Biochemist: The target is a bacterial YbgC/FadM family acyl-CoA thioesterase, with this sequence: MQIRVYYEDTDTGGIVYHSNYLNFCERARSETFFQKGLSPDMPTGGFVVKKIIANYLKPAKLGDLLDVKSSLKQIKAASFILIQSVYKDDIKLFEAEIILAYINREGHPQKIEDELKEIIVSLFDG

The starting nanobody, numbered sequentially along its chain, is: EVQLVESGGGLVQAGGSLRLSCAASGRTSSLYLMGWFRQAPGKERTFVARIRWDDGSTYYADSVKGRFTISRDNAKNTVYLQMNSLKPEDTAIYYCAALDRSRVVIGTLYWGQGTQVTVSS

Predicted complex (target, then binder):
């Protein structure tokens, strides 16, 4: 997924503000669900970000054209783990491990059943 | 909650044009993506086009590139699908879809009820 860096994405020095890498990753996840016509918010519950482990490798700058790549690392009983990376010209600038917990309407963890596992694989493993 | 109402469907001859509209109402302040899907008889619903609410960027399925144009009216919370050079293969129920941006859940996908487009040869 490609993203152009605009002024609103940067600090006063024209470098992408660190939290905006996470926004870029979220935009990529949402785009993936939308284009498949799938709702991440299901009648039985939804996914929330539980944990992020982020590495800021090199800065992105105003006007850069970035590519956000998402790959499935693991599906657990009540969560799945993505590796999301931000590139410029095949150079990795940012990488995060993102843990998405599956919760019910009451906010408690719930099991990812086999049908939902197949959906997650179809969205992110490829 | 978001409600989506499509309009503009109908019968048109091959090579003709139609313009679909989708008006969003309700809690629209968190809308993030809006777009169109279609479902031909006996087939799965497939993606057609979307527009991003924040920067206005567009994206199209390959089957409609160069023929269809998605656009929005900021003041009316409305998206449009201009469909040109229509083919019989474009015959389907067209559904408007909108994705909101939730801080607790990744997002809620809302659907309209659909509008029929029929392209005759």
């Amino acid at each position: 997924m490609q993203i152009r860096v605009y002024y609103e994405d940067t600090d006063t020095g024209g470098i992408v503000y660190h939290s905006n890498y996470l926004n870029f990753c979220e935009r990529a996840r949402s785009e993936t669900f939308f284009q498949k016509g799938l709702s991440p918010d299901m009648p039985t519950g939804g996914f929330v970000v539980k944990k992020i482990i982020a590495n800021y490798l090199k800065p992105a700058k105003l006007g850069d054209l970035l590519d956000v790549k998402s790959s499935l690392k693991q599906i657990k009983a009540a969560s799945f783990i993505l590796i999301q990376s931000v590139y410029k010209d095949d150079i990795k600038l940012f990488e995060a491990e993102i843990i998405l917990a599956y919760i019910n309407r009451e906010g408690h963890p719930q099991k990812i059943e086999d049908e939902l596992k197949e959906i997650i694989v179809s969205l992110f493993d490829g | 909650e978001v409600q989506l109402v499509e309009s503009g469907g109908g019968l048109v001859q091959a090579g003709g044009s139609l313009r679909l509209s989708c008006a969003a109402s309700g809690r629209t302040s968190s809308l993030y993506l809006m777009g169109w899907f279609r479902q031909a008889p006996g087939k799965e619903r497939t993606f057609v086009a979307r527009i991003r609410w924040d920067d206005g960027s567009t994206y199209y399925a390959d089957s409609v590139k160069g023929r269809f144009t998605i656009s929005r009216d900021n003041a009316k919370n409305t998206v449009y699908l201009q469909m040109n050079s229509l083919k019989p293969e474009d015959t389907a129920i067209y559904y408007c879809a909108a994705l909101d941006r939730s801080r607790v859940v990744i997002g809620t996908l809302y659907w309209g009820q659909g509008t029929q487009v029929t392209v005759s040869s």

Structural biologist: Every structure and outcome here comes from computation, with no binding measured.

Biochemist: What happens when the binder takes D55H in CDR2, with I106W and G107R in CDR3?

Structural biologist: The predicted effect is positive, and this variant becomes the parent sequence. D55 only grazes target R27, whereas H55 rests against target Y6. I106 lies against target P40, F47 and L100; the broader W106 instead covers D41, G45, G46 and I103. R107 gives a side chain to a position that had none, forming a salt bridge with target E26 and a hydrogen bond to S30, while its backbone hydrogen bond moves from D41 to S39. Each change could help, but they arrive together.

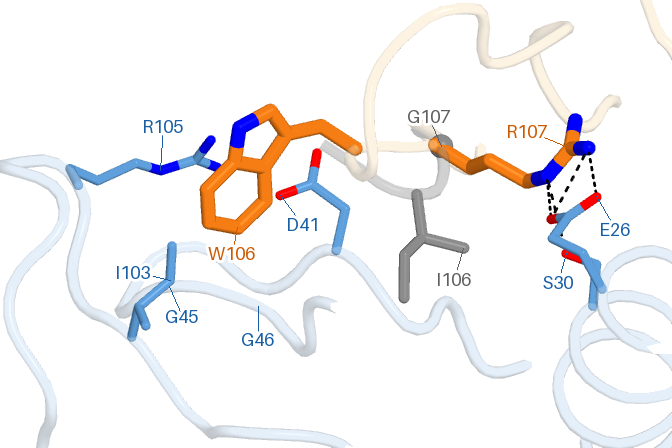
I106W and G107R near target E26, S30, D41, G45, G46 and I103, with the old binder overlaid on the new pose, old side chains gray, new ones orange and target residues blue. Each close-up shows one of several predicted models, with close polar atoms joined by dashes; the description keeps to bonds found in a majority of the models.

Biochemist: How does L33R in CDR1 fare?

Structural biologist: Its predicted effect is strongly negative. Binder L33 sits against target F34, and with arginine there the complex has no reliable predicted arrangement. A long, charged side chain probably fits poorly where leucine meets an aromatic ring.

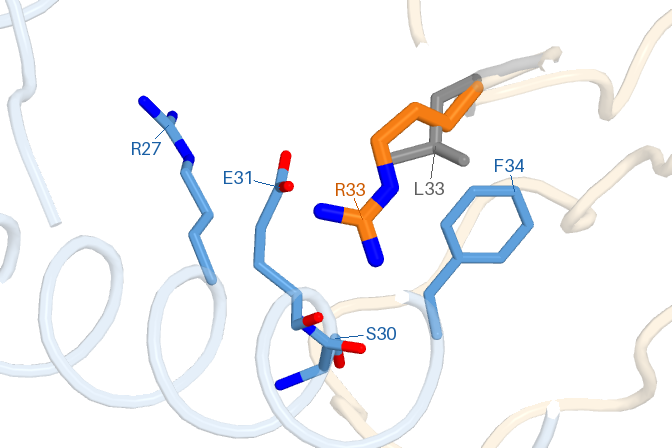
L33R overlaid on the earlier pose, beside target R27, S30, E31 and F34.

Biochemist: And Y32S in CDR1 together with R107L?

Structural biologist: That pair has a negative predicted effect. Binder Y32 leans on target R27, while the small serine makes no lasting contact. L107 lies against target S30 and F33, but its hydrocarbon side chain cannot reproduce arginine's salt bridge or hydrogen bond. Binder R101 pairs with target E26 instead. Either change could account for the decline.

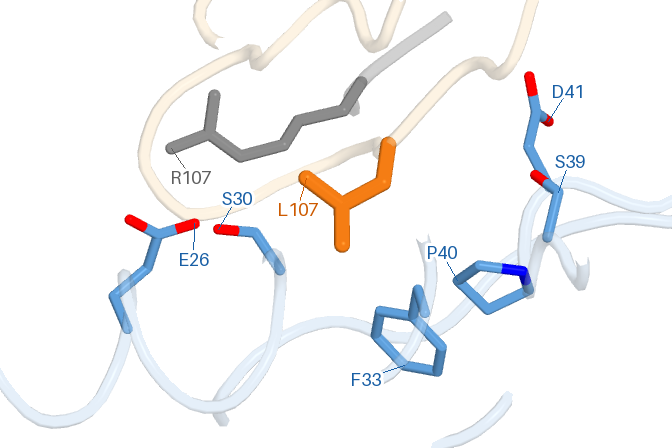
R107L with target E26, S30, F33, S39, P40 and D41.

Biochemist: What about M34Y in CDR1, combined with L99Y and W106T in CDR3?

Structural biologist: The predicted effect is heavily negative, and no dependable pose emerges. In the parent sequence, binder L99 contacts target F34, which binder M34 only brushes. Tyrosines might crowd that spot, while threonine offers far less surface than W106 to the target's G45 and G46. I cannot separate these possibilities.

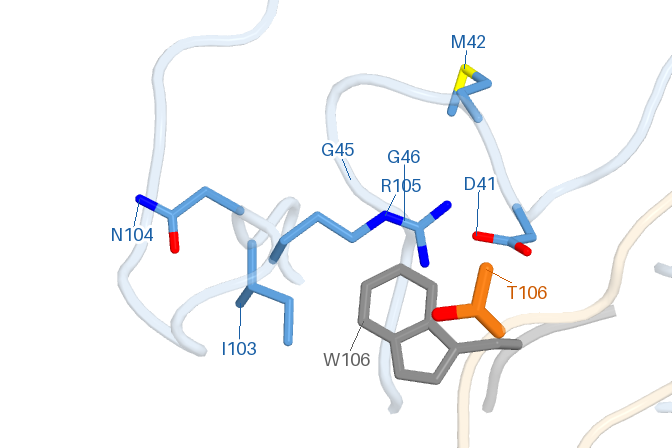
W106T overlaid on the earlier pose, near target D41, G45, G46 and I103.

Biochemist: Suppose L33R is combined with R52D in CDR2 and W106K?

Structural biologist: Again the predicted effect is very negative, with no trustworthy placement of the binder. Binder R52 lies near the similarly charged target R27, so aspartate looks reasonable on paper. But lysine removes the broad ring at 106, and L33R alone already unsettles the complex, so this says little about R52D itself.

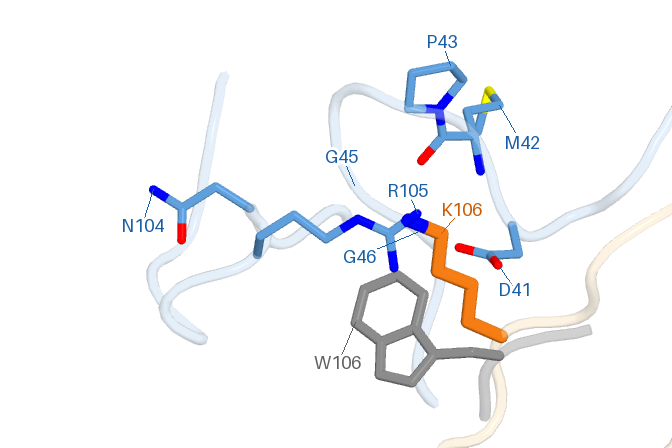
W106K overlaid on the earlier pose, near target D41, G45, G46 and R105.

Biochemist: What do R103G and T108S do in CDR3?

Structural biologist: They have a large positive predicted effect, and both enter the parent sequence. Neither R103 nor the glycine replacing it holds a steady contact with the target. T108 skims target S39 and D41, and S108 makes no persistent contact. Nearby, however, binder L99 gains packing against target S39 and P40. Smaller side chains may let the loop settle more closely, though the edited residues' own contacts do not explain the gain.

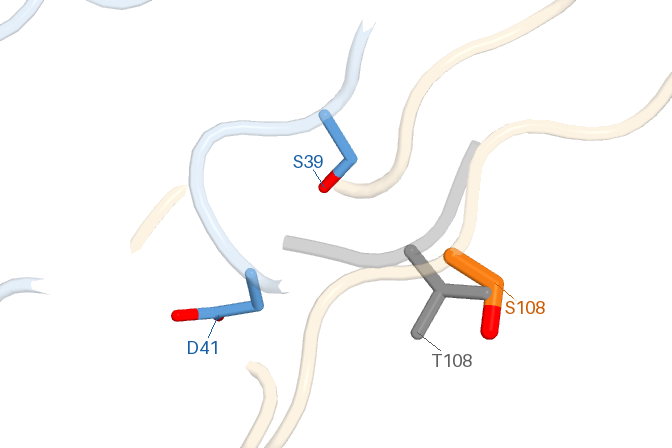
T108S beside target S39 and D41.

Biochemist: How does W106F compare with that parent sequence?

Structural biologist: It is negative in predicted effect. W106 now spreads over target D41, G45, G46, N104 and R105. Phenylalanine keeps much of this, trading N104 for I103 and adding a backbone hydrogen bond to D41. The contacts alone hardly explain the drop, but tryptophan's larger ring may cover this glycine-rich surface more fully.

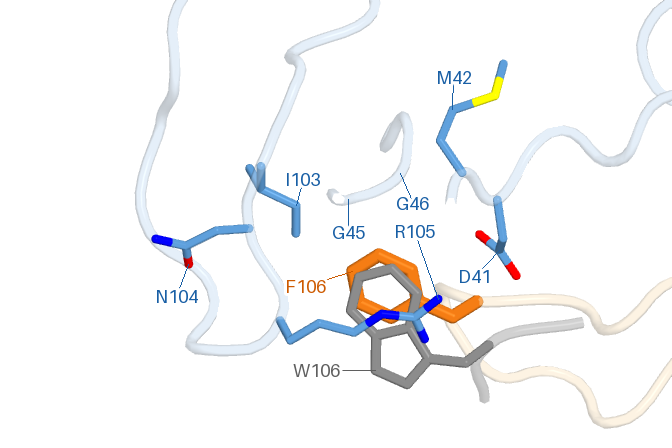
W106F among target D41, G45, G46, I103, N104 and R105.

Biochemist: What comes of Y59M in CDR2 with R107W?

Structural biologist: A sharply negative predicted effect. Binder Y59 rests on target Q35, which methionine scarcely reaches. W107 lies against target E26, S30 and P40 and keeps the backbone bond to S39, but the salt bridge and the hydrogen bond to S30 disappear. Binder L99 also loses target S39 and P40. Bulk seems a poor substitute for arginine's polar contacts, although Y59M may share the cost.

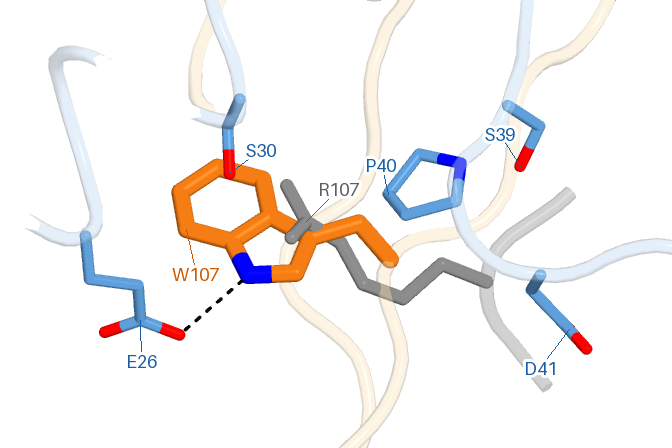
R107W with target E26, S30, S39, P40 and D41.

Biochemist: And H55L with A98M in CDR3?

Structural biologist: The prediction shows a large negative effect. In the parent sequence, H55 both touches target Y6 and hydrogen-bonds to E8. Leucine preserves the packing but has no polar group for that bond. Binder residue 98 is only marginally in contact with target F34, as alanine or methionine. Losing the E8 bond is a plausible cause, but the bulkier M98 could also disturb the loop, since binder L99 lets go of target P40.

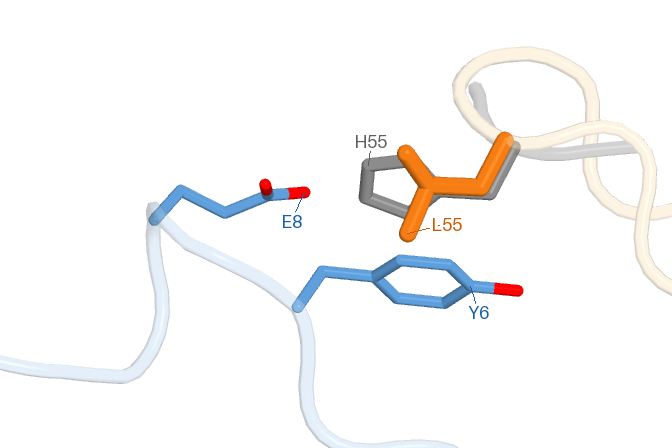
H55L beside target Y6 and E8.

Biochemist: What does L109E in CDR3 do by itself?

Structural biologist: Its predicted effect is severely negative, leaving the binder's position uncertain. Binder L109 nestles against target F34, G37 and L38. Glutamate would bring a charge into this largely nonpolar patch, where shedding its surrounding water is probably costly.

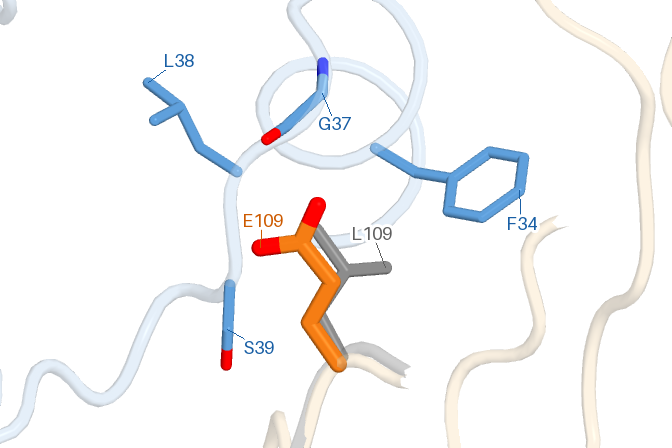
L109E overlaid on the earlier pose, near target F34, G37, L38 and S39.

Biochemist: How about changing the neighbors W106L and R107N?

Structural biologist: Together they give a strongly negative predicted effect. L106 touches target P40 and G46, a smaller footprint than tryptophan's. N107 retains the backbone bond to target S39, but this shorter, neutral residue engages neither E26 nor S30. Binder L99 again loses target S39 and P40, so the disturbance seems to spread along CDR3.

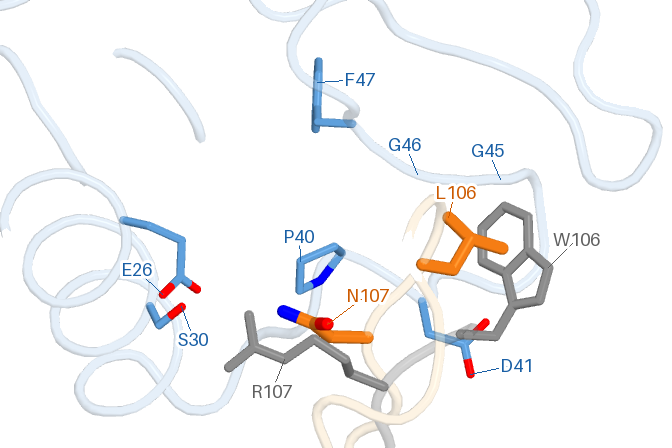
W106L and R107N near target E26, S30, P40, D41, G45 and G46.

Biochemist: What is the outcome for R52D, H55M and W106E?

Structural biologist: The predicted effect is very negative, and the complex has no well-defined pose. Methionine cannot match the hydrogen bond from H55 to target E8, and glutamate replaces the ring at 106 with a negative charge near target D41. Those losses could mask any relief of the repulsion between binder R52 and target R27.

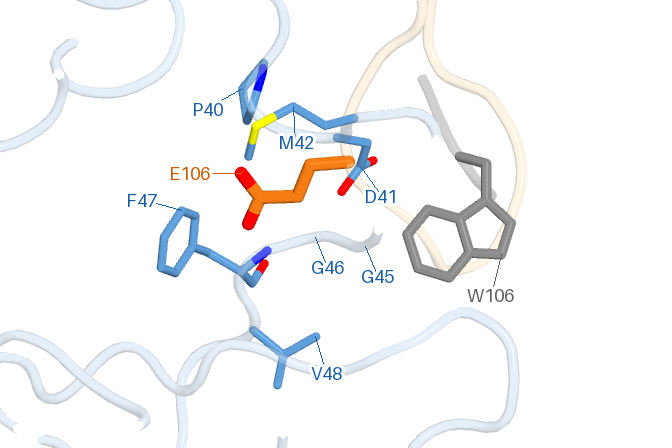
W106E overlaid on the earlier pose, near target P40, D41, G45 and G46.

Biochemist: What does S57D in CDR2 bring?

Structural biologist: A positive predicted effect, so D57 joins the parent sequence. Serine has no consistent contact with the target, whereas aspartate both touches and hydrogen-bonds to target Y6. A carboxylate is a good partner for a tyrosine hydroxyl, and it probably secures the patch that binder H55 already reaches. This change stands alone, so the gain is its own.

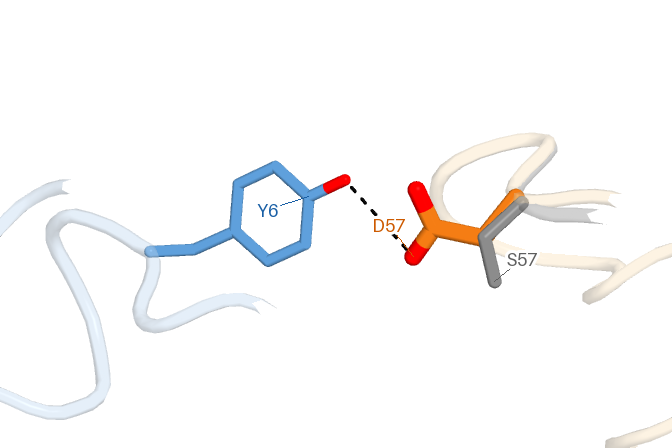
S57D beside target Y6.

Biochemist: From there, what about H55R, D57V and R107L?

Structural biologist: The combination is strongly negative in predicted effect. R55 keeps contact with target Y6 and forms a salt bridge with E8, which looks favorable. But V57 loses its hold on Y6, and L107, though it touches target P40, gives up the bonds to E26 and S30. The new salt bridge apparently cannot offset this, and H55R on its own remains untested.

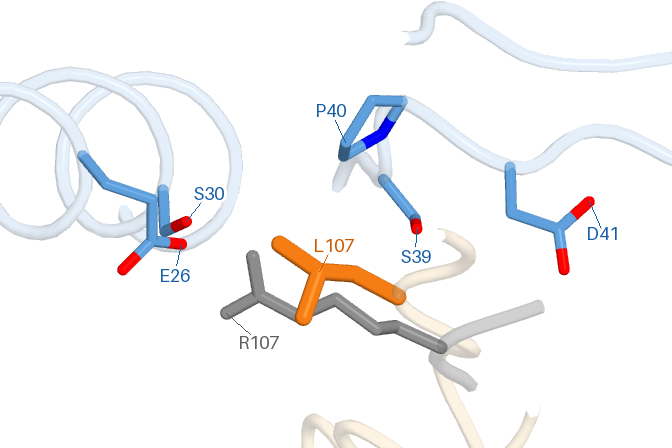
R107L near target E26, S30, S39, P40 and D41.

Biochemist: And R107I, with nothing else changed?

Structural biologist: That has a large negative predicted effect. Isoleucine keeps no stable contact with the target, so even the backbone bonds to S39 and D41 go. Its branching close to the backbone may suit this loop poorly. Binder R101 takes over target E26, as in the other variants that replace R107, without rescuing the design. This isolates the importance of R107 and suggests that pairing with E26 is only part of its job.

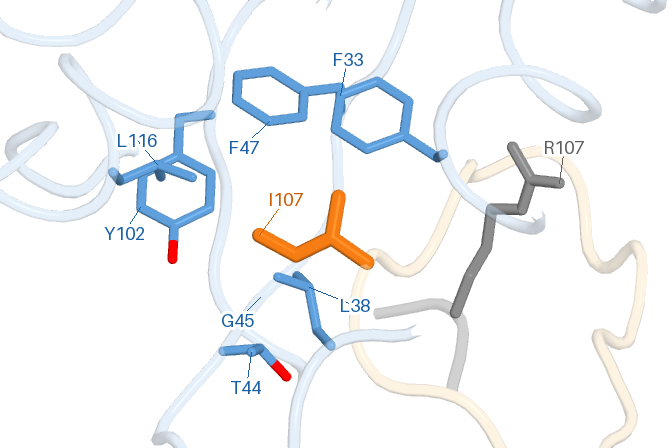
R107I with the old binder overlaid on the new pose, near target F33, L38, T44, G45 and F47.

Biochemist: How does L33P turn out?

Structural biologist: The predicted effect is negative. By now binder L33 touches both E31 and F34 on the target, and proline keeps only F34. Neighboring binder Y32 also loses target R27, perhaps because proline constrains the CDR1 backbone. Unlike arginine, this nonpolar residue preserves a pose, but leucine seems to fill the space better.

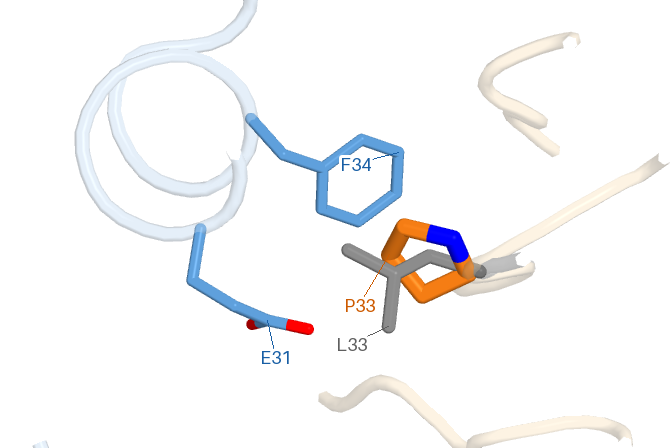
L33P beside target E31 and F34.

Biochemist: What happens with H55D and R107L?

Structural biologist: Their predicted effect is heavily negative. D55 hardly meets target Y6 and loses the bond to E8, whose negative charge it now shares. Binder D57 also comes away from Y6. L107 touches target P40 and keeps the backbone bond to S39, but lacks the links to E26 and S30. Both loops lose contacts, so I cannot assign the drop to one change.

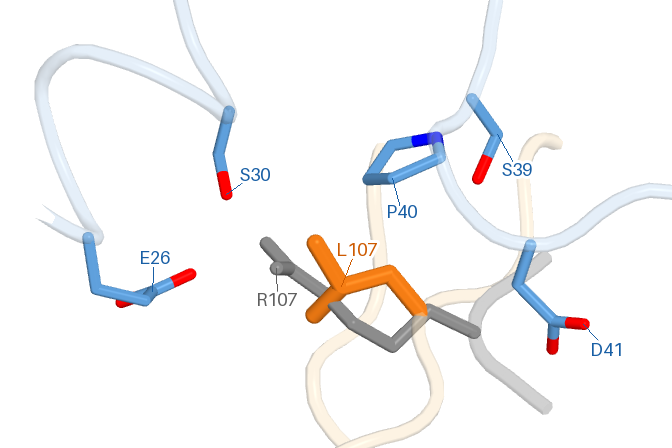
R107L alongside target E26, S30, S39, P40 and D41.

Biochemist: Which design comes out best overall?

Structural biologist: The parent sequence carrying D55H, S57D, R103G, I106W, G107R and T108S. Its modelled interface is confident, and it is predicted to be far better than the start.

Its sequence is: EVQLVESGGGLVQAGGSLRLSCAASGRTSSLYLMGWFRQAPGKERTFVARIRWDHGDTYYADSVKGRFTISRDNAKNTVYLQMNSLKPEDTAIYYCAALDRSGVVWRSLYWGQGTQVTVSS

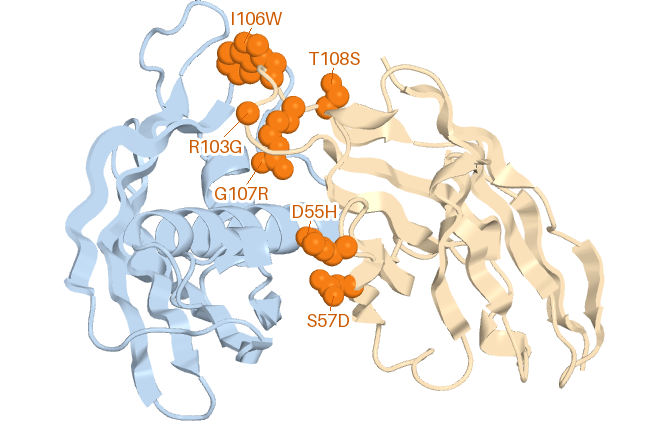
The whole final complex, with the target pale blue, the binder pale orange and side chains that differ from the start as orange spheres.

Biochemist: So what does this target want from a binder?

Structural biologist: The predictions favor nonpolar packing around target F34, supplied by binder L33, F37, A97, L99 and L109. Binder R50 adds a salt bridge with target E31, while Y32 covers target R27 and S30, and F47 and Y59 meet Q35, though these are not tested singly.

In CDR3, they favor tryptophan at 106 over the target's G45 and G46, and arginine at 107 to engage E26 and S30 while its backbone bonds to S39 and D41. Small residues at 103 and 108 are favored as a pair. In CDR2, the preference is for an aspartate at 57 that hydrogen-bonds to target Y6 and, less certainly, a histidine at 55 that reaches both Y6 and E8.

The changes to avoid, by these predictions, are arginine or proline at 33, an acid at 109, a smaller side chain at 106, and trading away arginine at 107.